The target was a DUF1284 domain-containing protein from Rhizobium, possibly represented here by a single domain. Its binding site combined an aromatic helical surface, edged with charged side chains, with a loop rich in glycine and tyrosine and a neighbouring histidine-bearing segment.

Target sequence: MVPVRLRGHHFLCVLTYRGYGYTEPFVENMTRLVGEIEAGRPVILCKGPDDICGGFTQHCRTVSDHDCGQPHTREMDQTAVEAINALVPVQSGEPFVMDAAMIAALRSGFADNSIRKACLRCSWSDFCTQIAREEYADVKLFET

Starting nanobody (VHH) sequence: EVQLVESGGGLVQAGGSLRLSCVASGITDDDYMMAWYRQPPGNERDWVATIPYGGTIYADSVKGRFTVSRDNAKNTLYLQMNSLEPEDTATYYCWDNYYDIWGQGTLVTVSS

Modelled complex:
């Protein structure tokens, strides 16, 4: 099965995904991808626009954290990879399955802010912090 | 040109209610993500609620007391504020994610 391509900071975004997003097409795409990840479809780290970005319309190019090709967004990816590297094998270059134990470990680091340096530049940061405070209620990836 | 204009602020006694409006003009896309923020006097801007496509999420400090609603026919975002407390005193701003624009704000003062 072809892996889901995830850029660095999207490994954080999937942790708090509750089915809310920028647009209806974005939500449809991300919900599908997250469901496939939960079902055991492997993920692979990619640089630049990934499969979640495929759900954006051209409108996302006018806001820096929506513009998948901007240097700012690539910096967020690198920051995120550095933060999660000890918890998931993102730097191997090989596909891997994100199982429930791996997601739980990432969520723990997310909740205590130890892996969230990339989120400092994200317009969703307050939203995602609140979901972690709610102990990830109603998330779409390994619902708790 | 896209503009956000907040209204409905004013002076209200503790325990009271107030409804704020944010009228958006010139918006022609399907981006649903907007938010309410507030800035208490002499303090930094605080997050109140985010309203993306799919639902709404609230800060702990307002959860259960504040409700966001949207009237797409009027391009208007509402913030219904109930059980107001003096700590809710602030200038309230709406924000549109897609255009990255803010309104000019509306002042809410809650007296004890």

All structures and mutational effects were computed by a predictive model, not measured. Residues were numbered sequentially along each chain rather than by an antibody scheme. Each mutant was made from the best design so far, initially the starting nanobody, and compared with it.

The first mutant combined I57N and D100Y. In CDR2, Ile57 had rested against target Arg18, Phe127, Gln130 and Ile131, whereas Asp100 in CDR3 had no steady partner. The predicted consequence for complex formation was a large loss. No reliable pose emerged, but a polar amide plausibly suited the hydrophobic patch less well than isoleucine.

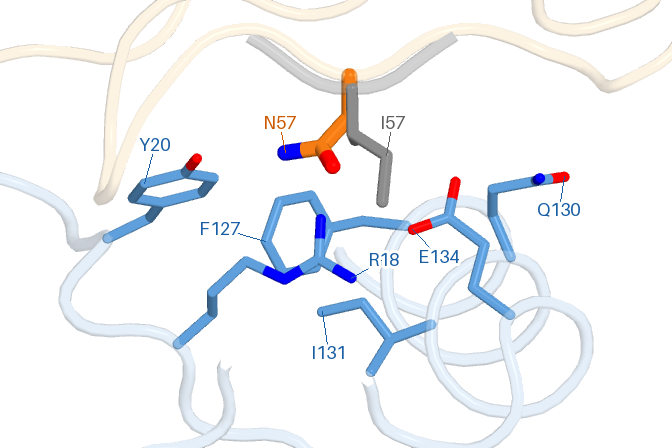
I57N overlaid on the earlier pose near target Arg18, Phe127, Gln130 and Ile131, with the old side chain gray, the new one orange and target residues blue. Each close-up shows one of several predicted models, with close polar atoms joined by dashes; the description keeps to bonds found in a majority of the models.

T56I and Y58N altered CDR2 residues that had only grazed target Tyr20 and Gln130, respectively. Their consequence was essentially preserved binding in the prediction, and the starting design was retained. Both new side chains remained peripheral, which probably explained the tolerance, although a few contacts shifted elsewhere.

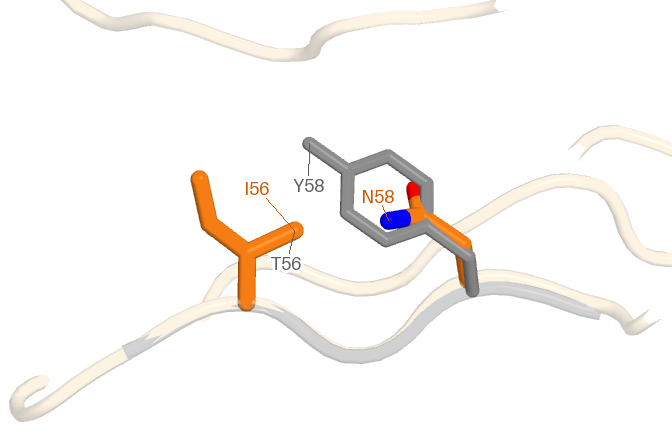
T56I and Y58N, with no target residue close enough to be drawn.

D30H and Y98L came next. Asp30 in CDR1 had brushed target Tyr22 and Thr23, while Tyr98 in CDR3 had lain against target His59 and hydrogen-bonded to its side chain and backbone. With these mutations in place, predicted binding rose, and both were carried forward. His30 made no steady contact, and Leu98 packed against target Val63. This nonpolar pairing may have been worth more than hydrogen bonds that compete with water, although neither mutation was tested alone.

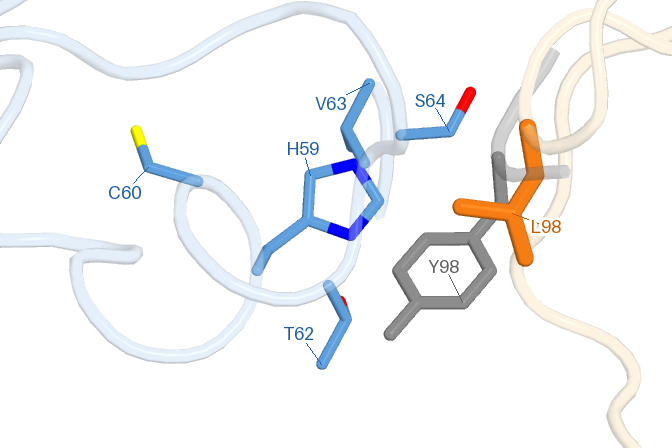
Y98L beside target His59, Cys60 and Val63.

Another mutant carried Y53F, G55R, L98R and Y99P. Tyr53 in CDR2 had formed a backbone-to-backbone hydrogen bond with target Gly21 and covered target Thr23, Glu24 and Val27. Binder Gly55 had skimmed target Tyr20, Leu98 had met target Val63, and Tyr99 had lacked a steady partner. A large loss of complex formation was predicted. The binder could not be placed confidently; bulky charges or a proline-constrained CDR3 could each have contributed.

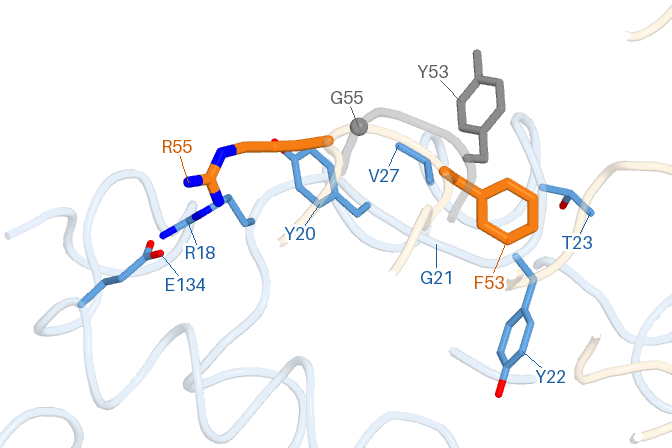
Y53F and G55R overlaid on the earlier pose near target Tyr20, Gly21, Thr23 and Val27.

Y32G and I57L replaced Tyr32, a CDR1 residue in light contact with target Tyr22, and Ile57, which now lay against target Tyr20, Phe127 and Gln130. The computed consequence was weakened binding. Leu57 exchanged target Tyr20 for Ile131, Gly32 remained marginal, and binder Pro52 reached target Phe127. Either the repacking or greater CDR1 flexibility may have been responsible.

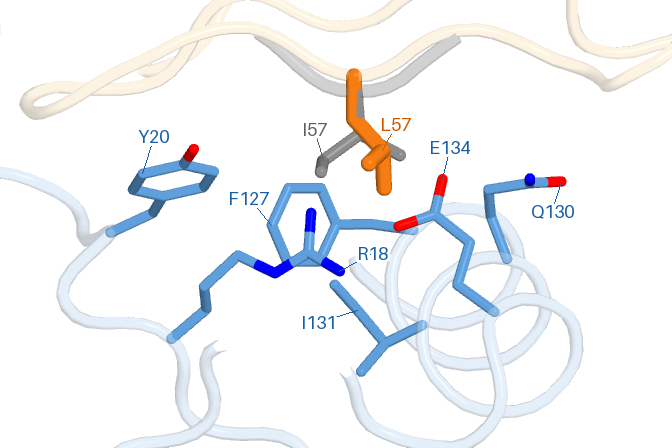
I57L among target Tyr20, Phe127, Gln130 and Ile131.

G54A added a methyl group to a CDR2 glycine that had scarcely touched target Tyr20. With it in place, modelled binding fell sharply. Ala54 only grazed target Gly19 and Tyr20, so contacts did not explain the result. The loop may have needed a backbone conformation accessible mainly to glycine.

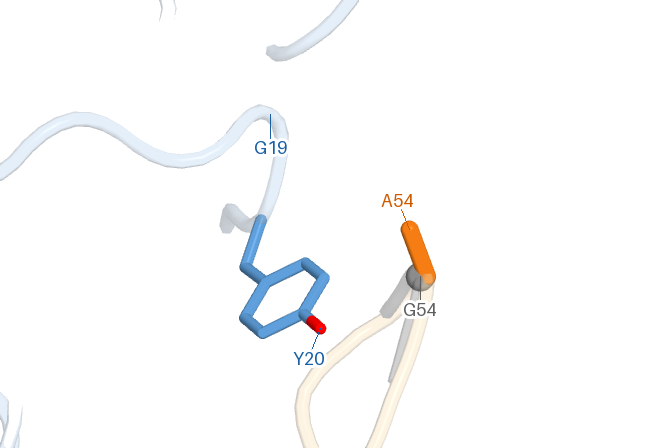
G54A next to target Gly19 and Tyr20.

P52K and Y53R introduced adjacent positive charges into CDR2. Pro52 had nestled against target Tyr20, Gly21 and Trp124, and Tyr53 had spanned target Gly21, Thr23, Glu24 and Val27. For complex formation, the prediction was a large loss. No dependable pose was found, and long charged side chains were probably poor substitutes for rings on this largely uncharged surface.

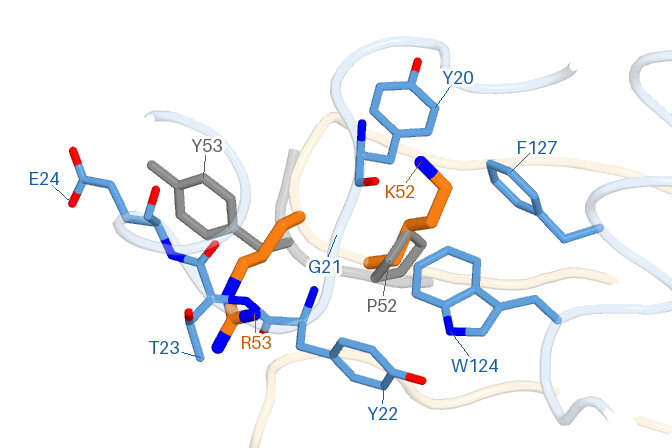
P52K and Y53R overlaid on the earlier pose near target Tyr20, Gly21, Glu24 and Trp124.

D31N, T50V, Y53D and N97V involved all three CDRs. Asp31 had brushed target Tyr22 and Thr23, Thr50 had met target Phe127, Tyr53 had lain beside target Glu24, and Asn97 had hydrogen-bonded to target Ser123. The expected consequence was greatly weakened binding. Without a credible pose, repulsion between Asp53 and target Glu24 and loss of the Asn97 bond remained only possible causes.

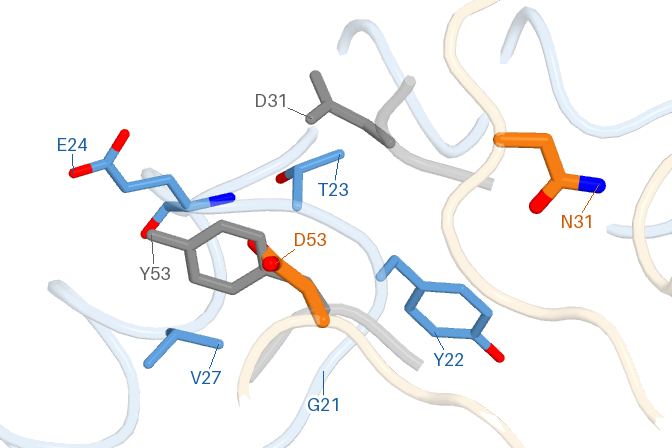
Y53D and D31N overlaid on the earlier pose near target Tyr22, Thr23 and Glu24.

M33Y was paired with I57L. Met33 in CDR1 had leaned on target Trp124, and Ile57 on target Tyr20, Phe127 and Gln130. With this pair in place, predicted binding fell. Tyr33 kept the tryptophan contact and hydrogen-bonded to the backbone of target Ser123, while Leu57 again traded target Tyr20 for Ile131. Binder Thr50 lost contact with target Phe127, suggesting that disturbed packing outweighed the new bond.

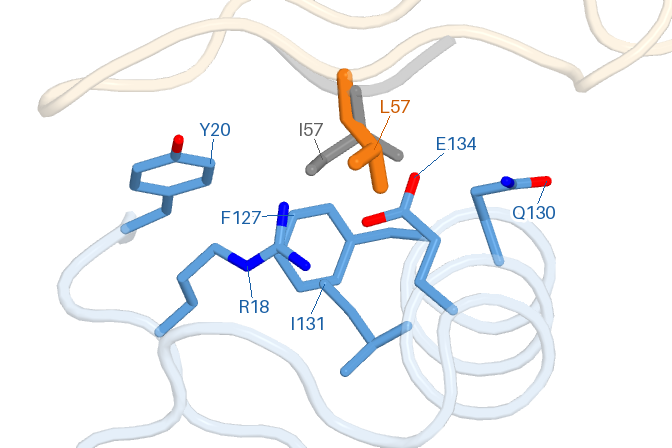
I57L with target Arg18, Tyr20, Phe127, Gln130 and Ile131.

M33Y, Y53M, Y58L and Y99H were then combined. Met33 had contacted target Trp124 and Tyr53 the target surface around Thr23, whereas Tyr58 had merely grazed target Gln130 and Tyr99 had no stable contact. The computed effect on complex formation was a large loss. The pose was uncertain, but flexible methionine may have failed to replace the broad ring of Tyr53.

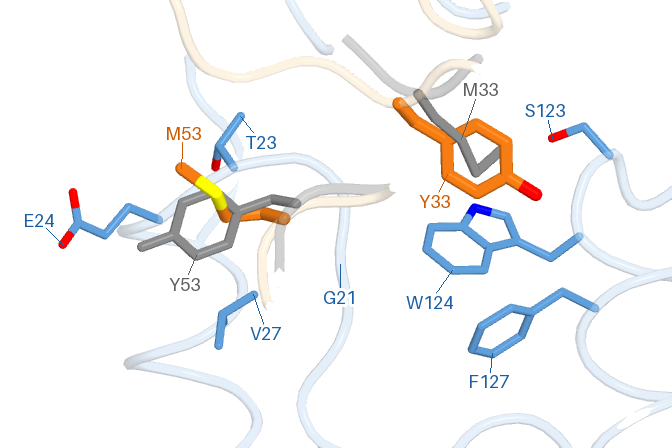
Y53M and M33Y near target Thr23, Val27, Ser123 and Trp124.

The next mutant contained D31S, Y53L, I57F and L98F. Asp31 had been peripheral, while Tyr53, Ile57 and Leu98 had occupied the patches around target Val27, Phe127 and Val63, respectively. The predicted consequence was much weaker binding. No convincing arrangement resulted, perhaps because three packing side chains changed shape at once.

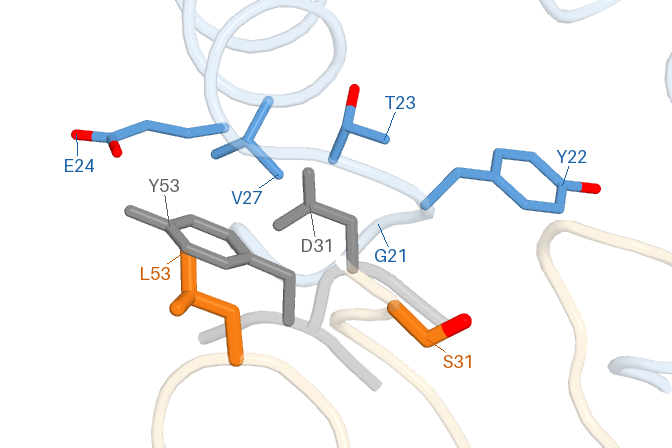
Y53L and D31S near target Tyr22, Thr23, Glu24 and Val27.

D31L, Y53F, G55R and A59L changed Tyr53, the partner of target Gly21, Thr23, Glu24 and Val27, and three fringe residues. Asp31 had skimmed target Tyr22 and Thr23, Gly55 target Tyr20, and Ala59 target Gln130. With these in place, modelled binding fell steeply, leaving no trustworthy pose. Y53F and G55R had again occurred together, so removal of the hydroxyl could not be separated from possible crowding by arginine.

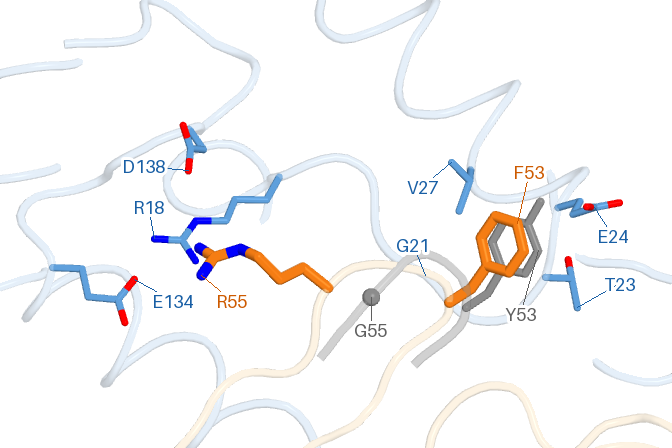
Y53F and G55R near target Arg18, Gly21, Glu24 and Glu134.

M33I and L98I placed β-branched side chains where Met33 had met target Trp124 and Leu98 target Val63. The predicted result for complex formation was a large loss. Both contacts persisted, Ile33 added target Gly21, and both isoleucines reached target Tyr22. The contacts thus offered no explanation, though branching near the backbone may have strained the loops.

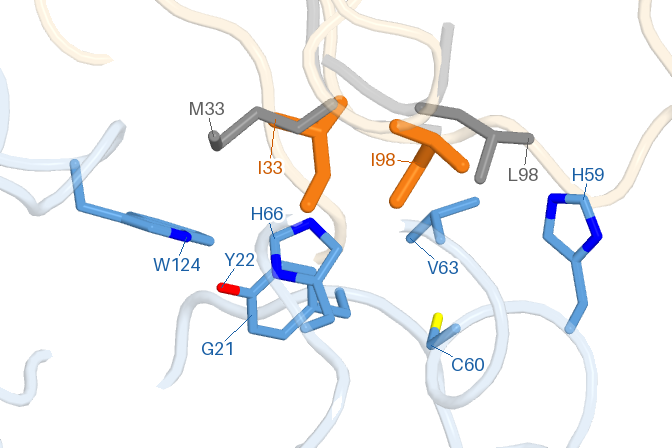
L98I and M33I among target Gly21, Tyr22, Val63 and Trp124.

M33Y, P52V, I57L and D100K were introduced together. Met33 had touched target Trp124; Pro52, target Tyr20, Gly21 and Trp124; and Ile57, target Tyr20, Phe127 and Gln130. Asp100 had no steady partner. The computed consequence was strengthened binding, and this mutant became the best design so far. Tyr33 and Val52 both met target Trp124, Val52 kept target Tyr20, Leu57 reached target Ile131, and Lys100 grazed target Ser123, which binder Trp95 no longer packed against. Because M33Y with I57L had been unfavourable, the difference lay in P52V, D100K or both. Valine may have eased CDR2 packing, or lysine may have better suited the target's nearby acidic residues.

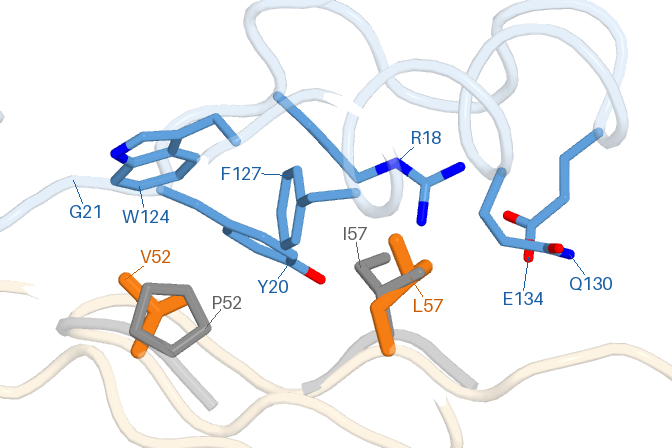
I57L and P52V near target Tyr20, Trp124, Phe127 and Gln130.

D29E, Y32L, Y53L and L57E followed. In this background, Asp29 in CDR1 had hydrogen-bonded to target His59, Tyr32 had brushed target Tyr22, Tyr53 had kept its place by target Gly21, and Leu57 had covered target Phe127, Gln130 and Ile131. With these mutations in place, predicted binding fell markedly. The pose was unresolved; a carboxylate on the hydrophobic patch and removal of the Tyr53 ring were both plausible causes.

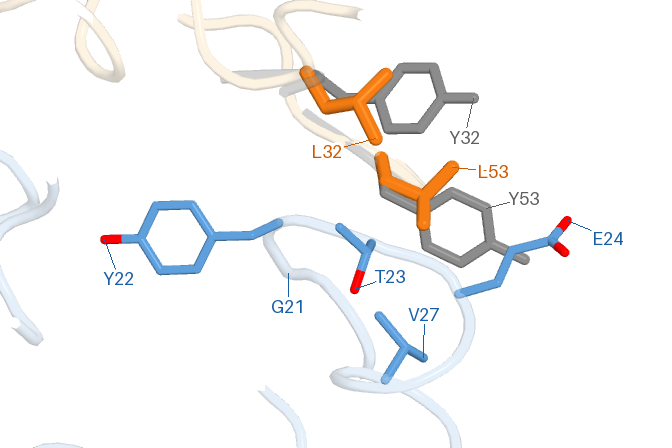
Y53L and Y32L near target Gly21, Tyr22, Thr23 and Val27.

N97D converted the CDR3 amide that had hydrogen-bonded to target Ser123 into a carboxylate. Its predicted consequence was strengthened binding, and it was kept. Asp97 hydrogen-bonded to target Tyr22 and Ser123 and, through its backbone, to target His66. Binder Tyr32 gained packing against target Cys60 and Tyr33 against target Tyr22, although framework Tyr37 lost its bond to target Asp126. A stronger acceptor of similar size probably suited this cluster of hydrogen-bond donors.

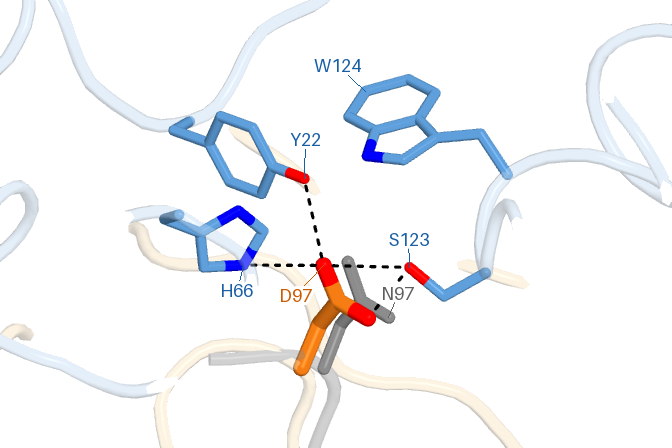
N97D among target Tyr22, His66, Ser123 and Trp124.

The best design overall carried D30H, M33Y, P52V, I57L, N97D, Y98L and D100K. Its interface was modelled with confidence, and its predicted binding was far better than that of the starting nanobody.

Final sequence: EVQLVESGGGLVQAGGSLRLSCVASGITDHDYYMAWYRQPPGNERDWVATIVYGGTLYADSVKGRFTVSRDNAKNTLYLQMNSLEPEDTATYYCWDDLYKIWGQGTLVTVSS

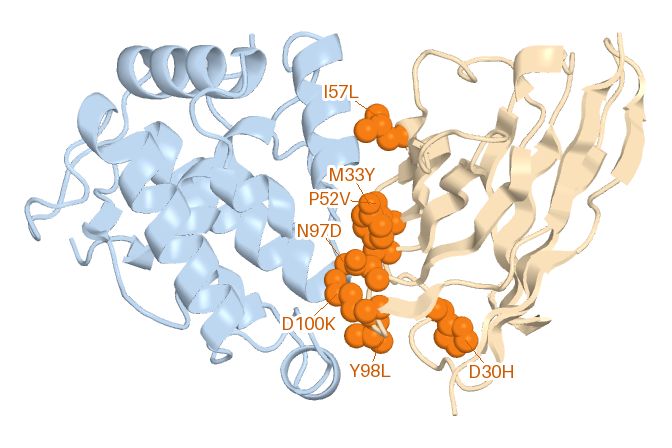
The final complex, with the target pale blue, the binder pale orange and side chains that differ from the start as orange spheres.

Overall, the predictions favoured compact, uncharged CDR2 side chains on the target's aromatic surface: Thr50 and Leu57 on target Phe127, and Val52 on target Tyr20 and Trp124. Binder Tyr33 also covered that tryptophan, but Tyr33 and Leu57 were favoured only alongside Val52 and Lys100. Binder Tyr53 and Gly54 appeared worth preserving, although Tyr53 was never mutated alone. In CDR3, the preference was for a small acceptor, Asp97, between target Tyr22 and Ser123, and an aliphatic Leu98 against target Cys60 and Val63. Salt bridges from Lys100 to target Asp65 and framework Lys63 to target Glu134 supported the final model, as did framework Trp47 against target Asp126 and Gln130.

The predictions argued against even alanine at binder position 54. Less directly, since these mutations came in combinations, they disfavoured replacing Tyr53, polar or charged residues at 57, positive charges at 52, 55 or 98, and paired isoleucines at 33 and 98.